Researcher: The target is a Nitrospira protein annotated as containing a large polyvalent protein associated domain, and the binder is a nanobody.

Target: MTEQQVIKKNLAVIRAYLKSKFPGCVITEESHPSLYHTFTVRHEKLHKGYKLRVGWSRLTDRSHTQEETRAELGHVDVASRMMQAGDKWFYW

Starting nanobody: DVQLVESGGGLVQPGGSLRLSCAASGFTGSIEEQGWFRQAPGKEREFIGGIAVSNGRTYYAVSVKGRFTISRDNSKNTLYLQMNSLRPEDTAVYYCAAVVVDAGTYFDAEDYWGQGTLVTVSS

Structure prediction before any mutation:
Amino acid sequence: MTEQQVIKKNLAVIRAYLKSKFPGCVITEESHPSLYHTFTVRHEKLHKGYKLRVGWSRLTDRSHTQEETRAELGHVDVASRMMQAGDKWFYW
Amino acid sequence: DVQLVESGGGLVQPGGSLRLSCAASGFTGSIEEQGWFRQAPGKEREFIGGIAVSNGRTYYAVSVKGRFTISRDNSKNTLYLQMNSLRPEDTAVYYCAAVVVDAGTYFDAEDYWGQGTLVTVSS
Repeated sequence: MTEQQVIKKNLAVIRAYLKSKFPGCVITEESHPSLYHTFTVRHEKLHKGYKLRVGWSRLTDRSHTQEETRAELGHVDVASRMMQAGDKWFYW
Repeated sequence: DVQLVESGGGLVQPGGSLRLSCAASGFTGSIEEQGWFRQAPGKEREFIGGIAVSNGRTYYAVSVKGRFTISRDNSKNTLYLQMNSLRPEDTAVYYCAAVVVDAGTYFDAEDYWGQGTLVTVSS
């Protein structure tokens, strides 16, 4: 599996998690040249935004299945951590 | 002031080995990740590999897996890159990078980069 395919697979699981935790929100993302990825979740009616930065180790992870990654997202409660960060980036 | 200082670059023949070092100092948060990138002339910066400091897990780009090894001396905050079986296509400026976070919250990650060290692989 290529590096790009690994990154896409890891991001897909994170994207699905965010969609499930923030129903009705607009999710935008950006891939950065220095190999990190950002998600911005915006609640249009409440004018609230939450921010996630995904680091190198999560993007390039070849040792965990999507199911294991999904379980860790829930265990860490990434969505709650993003909300606690306010207008700051939560690093995962 | 946060500083990342790379050393160990130079000229080496194909098949040779080099060990790069990256000493980190001056930071006030916690280093969460450290890694190596490289940039060959006319190409975009390429991720080589890194280490998650909290658990010691290393990860590598496919292009260098099996040839390069990353290690860290936590007592010196120094990251190493052992490069074996070097090829002409490994010629690049090698950059050390670190992601510093607030250890209690993991908010507001900041990136720091070294100035780079040149590695030339040529016969």

Where is the site?

Modeller: It spans target strand residues Leu35 and Tyr91, helical Trp56 and Ser57, and loop residues Lys88 and Trp89. Both chains are numbered sequentially, without an antibody scheme. All structures and outcomes here are predictions, untested by experiment.

Researcher: What does F107K+D111W do? Phe107 rests against target Gln84, Ala85, Lys88 and Phe90, and Asp111 pairs with target Arg53.

Modeller: Predicted affinity decreases sharply, and no reliable pose emerges. Lysine may repel target Lys88 while tryptophan removes a salt bridge.

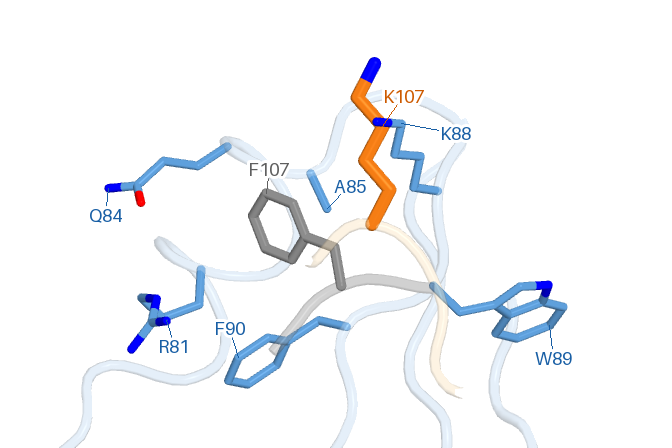
F107K overlaid on the earlier pose, old side chain gray and new orange, with target residues including Lys88 and Phe90 blue. Dashes in these pictures mark polar contacts in a single prediction; the discussion ignores those that don't recur across predictions.

Researcher: And E33M+R57H? Glu33 hydrogen-bonds to the target's Trp56 and Ser57 backbone and Ser57 and Tyr91 side chains; Arg57 grazes target Asp61.

Modeller: This is expected to reduce affinity greatly. The mutant cannot be placed confidently, plausibly because methionine cannot reproduce those bonds.

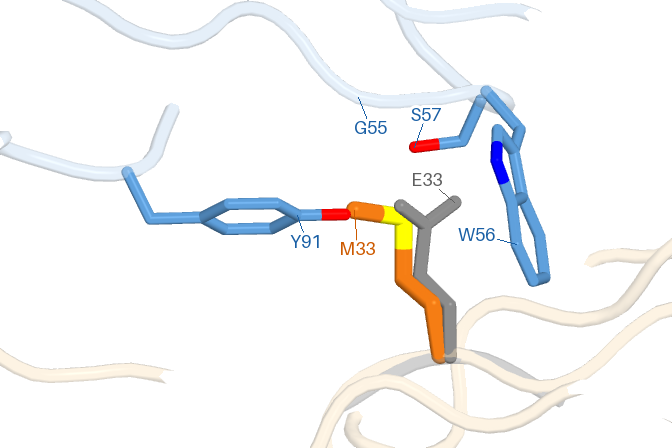
E33M overlaid on the earlier pose, near target Trp56, Ser57 and Tyr91.

Researcher: F107L+D108S changes Phe107 again, plus Asp108, which salt-bridges target Lys88 and pairs backbones with target Trp89.

Modeller: Predicted affinity decreases. Leu107 retains only target Ala85, and Ser108 loses both bonds, probably loosening CDR3.

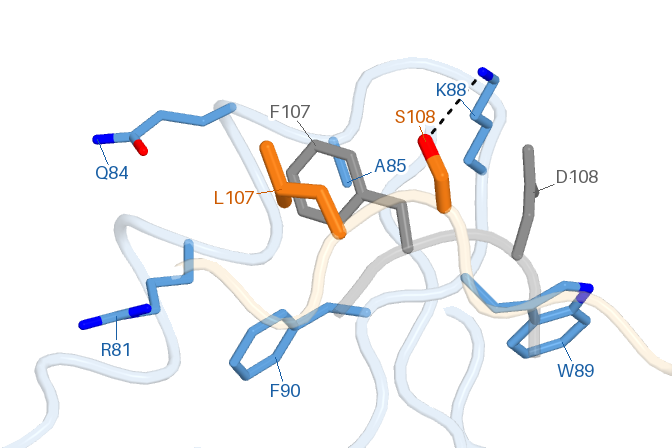
F107L+D108S beside target Ala85, Lys88 and Trp89.

Researcher: What about A52G+F107Y? Ala52 has no steady contact, and the ring beside target Phe90 gains a hydroxyl.

Modeller: Predicted affinity increases, making this the incumbent, the design subsequent mutants build on. Tyr107 keeps target Ala85, Lys88 and Phe90. Gly52 skims target Ser57, which gains a hydrogen bond from binder Asn55. Glycine may let CDR2 settle closer, though neither substitution is isolated.

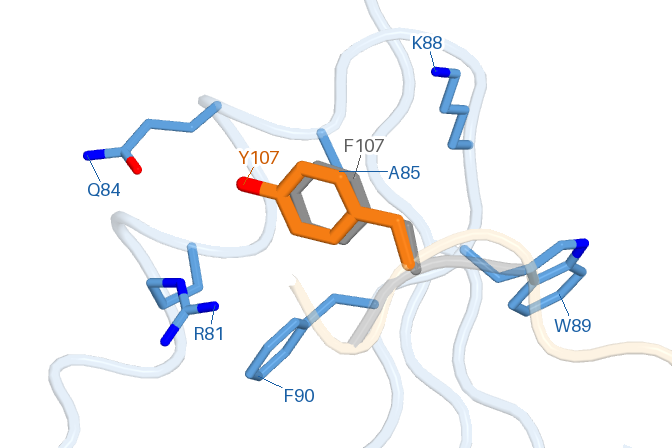
F107Y beside target Ala85, Lys88 and Phe90.

Researcher: E32M+R57N+D108W? Glu32 touches target Tyr91, Arg57 now bonds to target Ser57 and Asp61, and Asp108 pairs with target Lys88.

Modeller: Predicted affinity decreases steeply. Met32 keeps its contact, but Asn57 only brushes its partners and both salt bridges vanish. Bulky Trp108 may fit poorly, although its backbone bond survives.

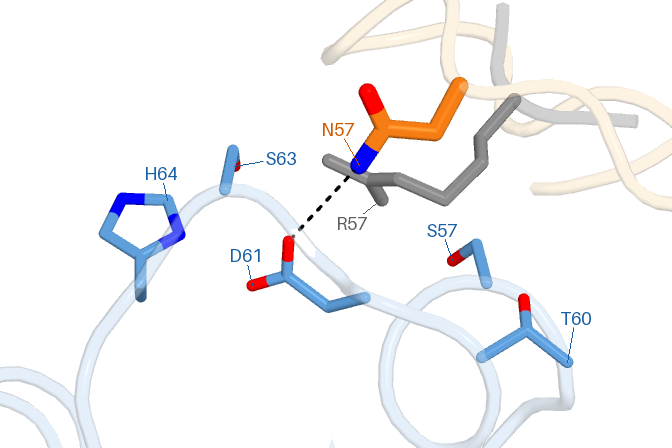
R57N beside target Ser57 and Asp61.

Researcher: Y107V+D108Y replaces the ring against target Ala85, Lys88 and Phe90, and the acid paired with that lysine.

Modeller: It is expected to enhance affinity, and becomes the incumbent. Val107 touches only target Lys88, while Tyr108 lies against target Arg53 and Trp89, keeping the backbone bond. A ring suits those flat side chains and may outweigh the lost salt bridge.

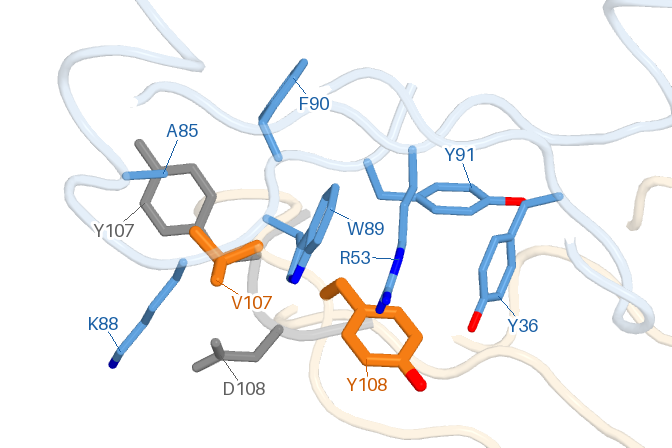
Y107V+D108Y beside target Arg53, Lys88 and Trp89.

Researcher: How does Q34E+A103P+Y106G fare? Gln34 grazes target Leu35, Ala103 has no steady partner, and Tyr106 touches target Phe90 while pairing backbones with target Tyr91.

Modeller: Predicted affinity increases, and all three are carried forward. Gly106 keeps only the backbone bond, while Glu34 and Pro103 add no contacts. Their contacts don't explain the gain; proline and glycine might favor a suitable loop shape.

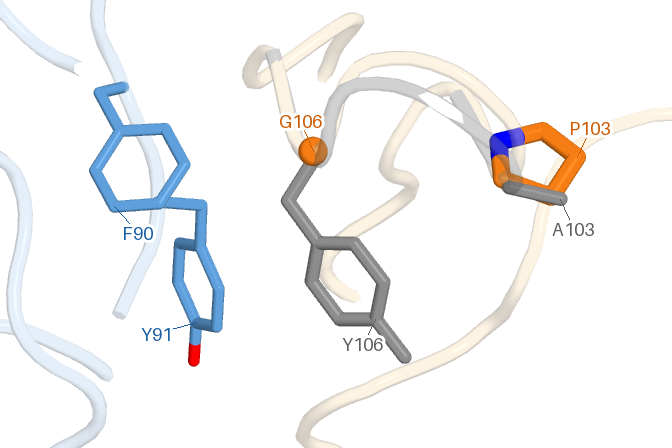
Y106G+A103P with target Phe90 and Tyr91.

Researcher: E33Q+R57K+G106Y? That alters Glu33's hydrogen-bond network, Arg57's bridge to target Asp61, and the glycine bonded to target Tyr91.

Modeller: Predicted affinity decreases greatly, with no dependable pose. Glutamine swaps an acceptor oxygen for a donor group, which may suit the target's backbone amides poorly.

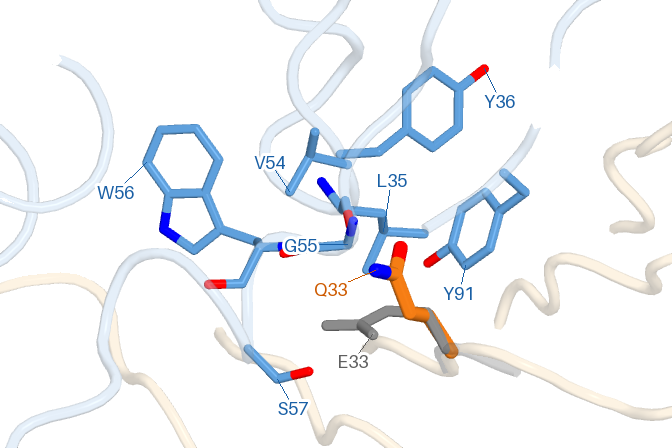
E33Q overlaid on the earlier pose, near target Trp56, Ser57 and Tyr91.

Researcher: And E32Q+Y108N? Glu32 meets target Tyr91; Tyr108 lies against target Tyr36, Arg53 and Trp89.

Modeller: The pair is expected to reduce affinity. Gln32 keeps its contact, and Asn108 keeps the backbone bond but leans on target Lys88. Lost aromatic packing is the likelier cause.

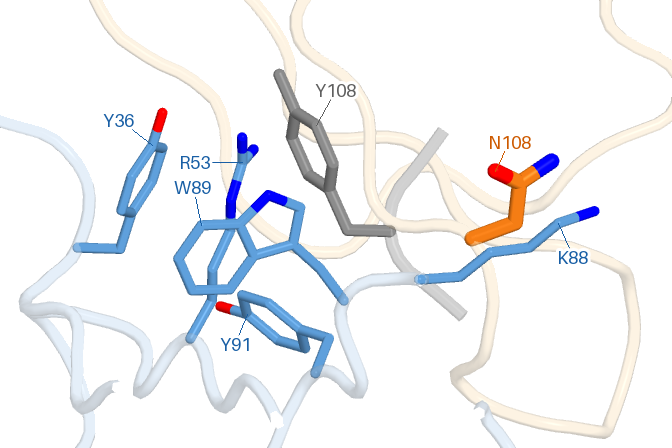
Y108N beside target Tyr36, Arg53 and Trp89.

Researcher: R57L+Y59V+G106V? Arg57 holds target Ser57 and Asp61, Tyr59 covers target Trp56 and Ser57, and Gly106 bonds to target Tyr91.

Modeller: There is a large decrease in predicted affinity, and no trustworthy pose. CDR2 may lose both polar bonds and ring packing, while branched Val106 could strain CDR3.

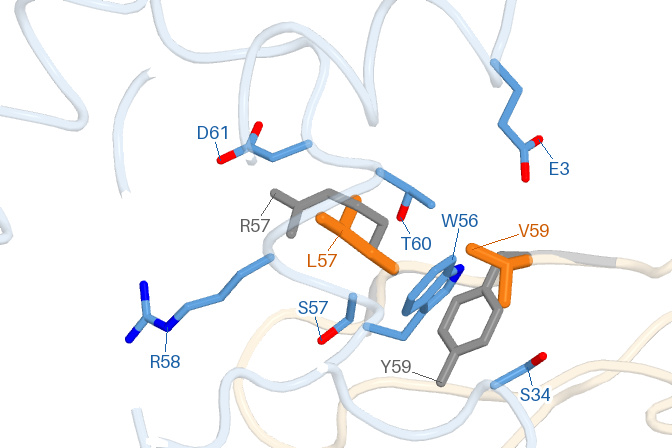
Y59V+R57L overlaid on the earlier pose, near target Trp56, Ser57 and Asp61.

Researcher: E33S+Y108T changes the glutamate bonded to target Trp56, Ser57 and Tyr91, and the ring on target Arg53.

Modeller: Predicted affinity decreases sharply. The pose shifts, Ser33 bonds to target Ser34's backbone, and Thr108 loses steady contact. Binder Glu32 takes over Glu33's backbone partners, suggesting that this spot attracts a carboxylate.

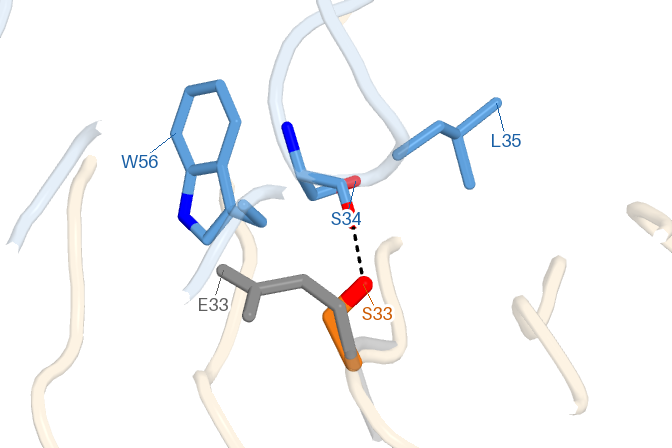
E33S near target Ser34 and Trp56, with the old binder overlaid on the new pose.

Researcher: What of E34R+Y59F+Y108A? Glu34 grazes target Leu35, while the tyrosines rest on target Trp56 and Trp89, respectively.

Modeller: It is expected to reduce affinity substantially. Arg34 still hardly touches, and Phe59 keeps its packing and adds target Thr60. Ala108 retains only the backbone bond, so its missing ring probably contributes.

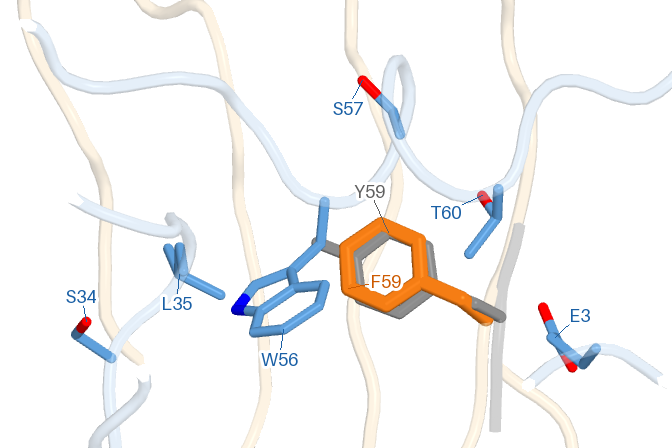
Y59F beside target Trp56, Ser57 and Thr60.

Researcher: E33D+T105V+G106A? Glu33 reaches the target helix backbone, Thr105 skims target Arg81 and Phe90, and Gly106 pairs with target Tyr91.

Modeller: Predicted affinity decreases markedly. Asp33 keeps the side-chain bonds to target Ser57 and Tyr91 but seems too short to reach the backbone. Val105 has no steady contact, and Ala106 loses its backbone bond, which may also matter.

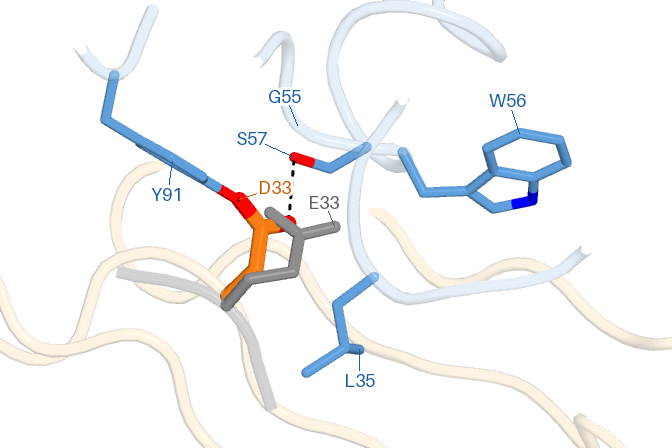
E33D beside target Trp56, Ser57 and Tyr91.

Researcher: And R57K+V99L+Y108L? Arg57 bridges to target Asp61, Val99 nestles against target Leu35, Tyr36 and Tyr91, and Tyr108 also meets that Tyr36.

Modeller: Predicted affinity decreases greatly. Lys57 loses the bridge, Leu99 loses target Tyr91, and Leu108 trades target Tyr36 for Tyr91. Shape apparently matters beyond charge or hydrophobicity.

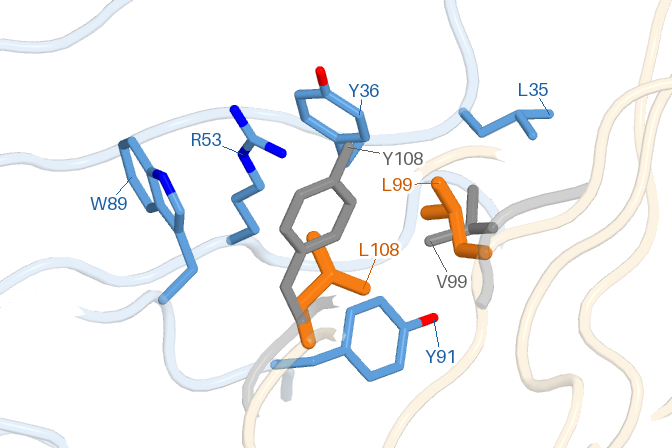
Y108L+V99L beside target Leu35, Tyr36 and Tyr91.

Researcher: G106Y+Y108N? Gly106 bonds to target Tyr91, and Tyr108 covers target Tyr36, Arg53 and Trp89.

Modeller: This mutant is expected to reduce affinity. Tyr106 regains target Phe90, Asn108 touches target Lys88, and both backbone bonds persist. A ring at 106 seemingly cannot replace one at 108.

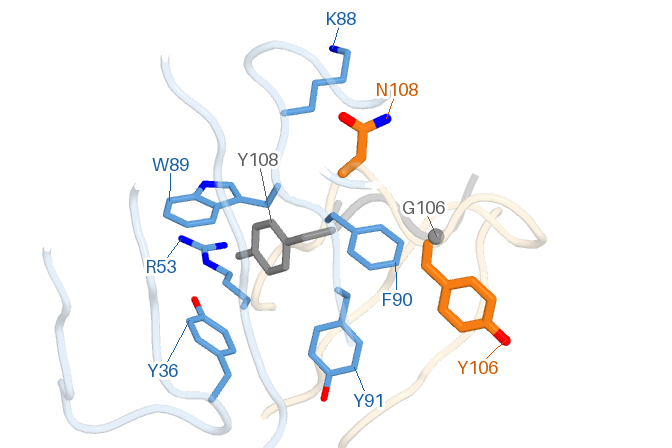
Y108N+G106Y beside target Arg53, Trp89 and Phe90.

Researcher: How about E34Q+Y59H+V101T? Glu34 brushes target Leu35, Tyr59 covers target Trp56 and Ser57, and Val101 meets target Tyr91.

Modeller: Predicted affinity decreases steeply. Gln34 and Thr101 keep their contacts, His59 trades target Ser57 for Thr60, and binder Glu33 loses its bond to target Tyr91. Added polarity may unsettle this patch, but no substitution can be singled out.

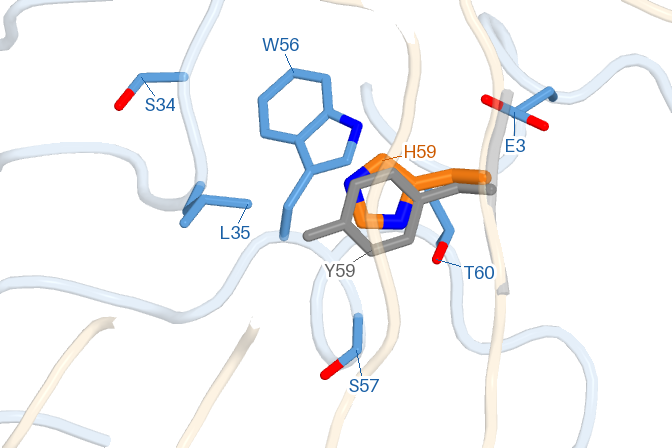
Y59H beside target Trp56, Ser57 and Thr60.

Researcher: E32V+R57N? Glu32 touches target Tyr91; Arg57 bonds to target Ser57 and Asp61.

Modeller: Predicted affinity is essentially unchanged, so the incumbent stays. Val32 keeps the packing, and Asn57 keeps the bond to target Ser57's backbone. The salt bridge appears dispensable here.

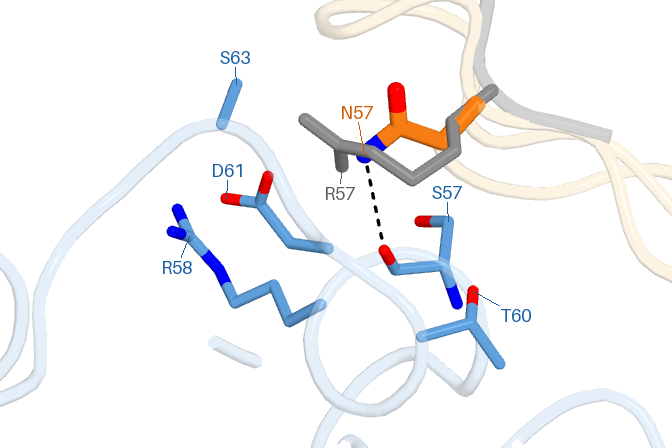
R57N near target Ser57 and Asp61.

Researcher: And Y108D+D111N? Both Tyr108 and Asp111 touch target Tyr36, with Asp111 hydrogen-bonding to it.

Modeller: They are expected to reduce affinity greatly. The pose shifts, Asn111 bonds to target Arg53, and Asp108 pairs with target Lys88 but loses its backbone bond. The charge pair apparently cannot repay the lost contacts.

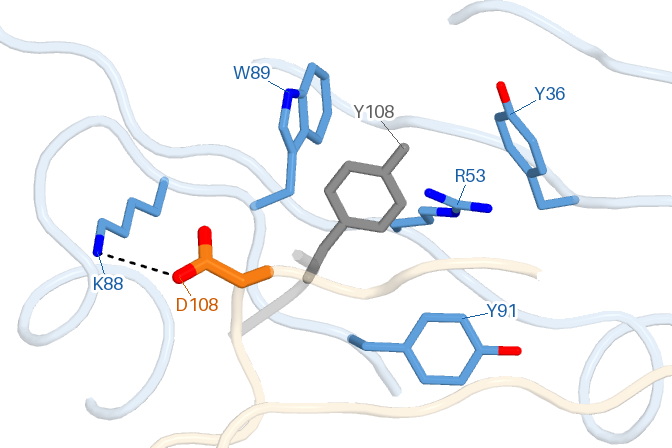
Y108D beside target Tyr36, Lys88 and Trp89.

Researcher: Which design is best overall?

Modeller: The one carrying Q34E+A52G+A103P+Y106G+F107V+D108Y, with predicted affinity far above the start and a confidently modelled interface: DVQLVESGGGLVQPGGSLRLSCAASGFTGSIEEEGWFRQAPGKEREFIGGIGVSNGRTYYAVSVKGRFTISRDNSKNTLYLQMNSLRPEDTAVYYCAAVVVDPGTGVYAEDYWGQGTLVTVSS

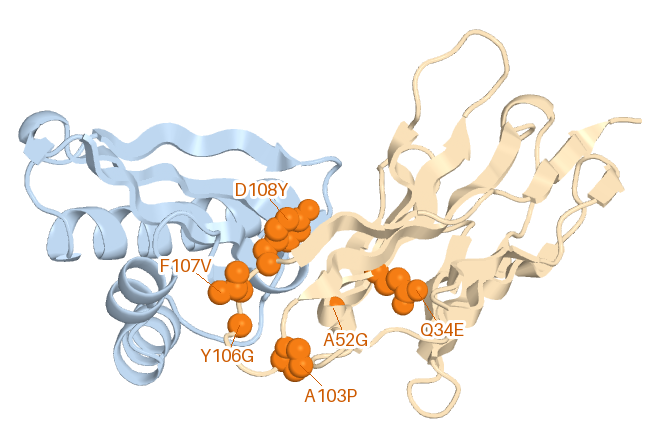
The final complex, target pale blue and binder pale orange, with changed side chains as orange spheres.

Researcher: What does this target want from a binder?

Modeller: The predictions favor glutamate at binder position 33, long enough to reach the target's Trp56 and Ser57 backbone, and tyrosine at 108 against target Tyr36, Arg53 and Trp89. They favor keeping Tyr59 on target Trp56, compact valines at 99 and 101 on target Tyr91, and backbone pairing from 106 and 108 to target Tyr91 and Trp89.

Binder positions 106 and 107 can do without rings, 32 tolerates valine, and at 57 a hydrogen bond to target Ser57 seems more useful than charge. Because substitutions come in groups, these preferences remain inferences, but the predictions argue against shortening or neutralizing Glu33, replacing Tyr108, or disrupting CDR3's backbone bonds to the target.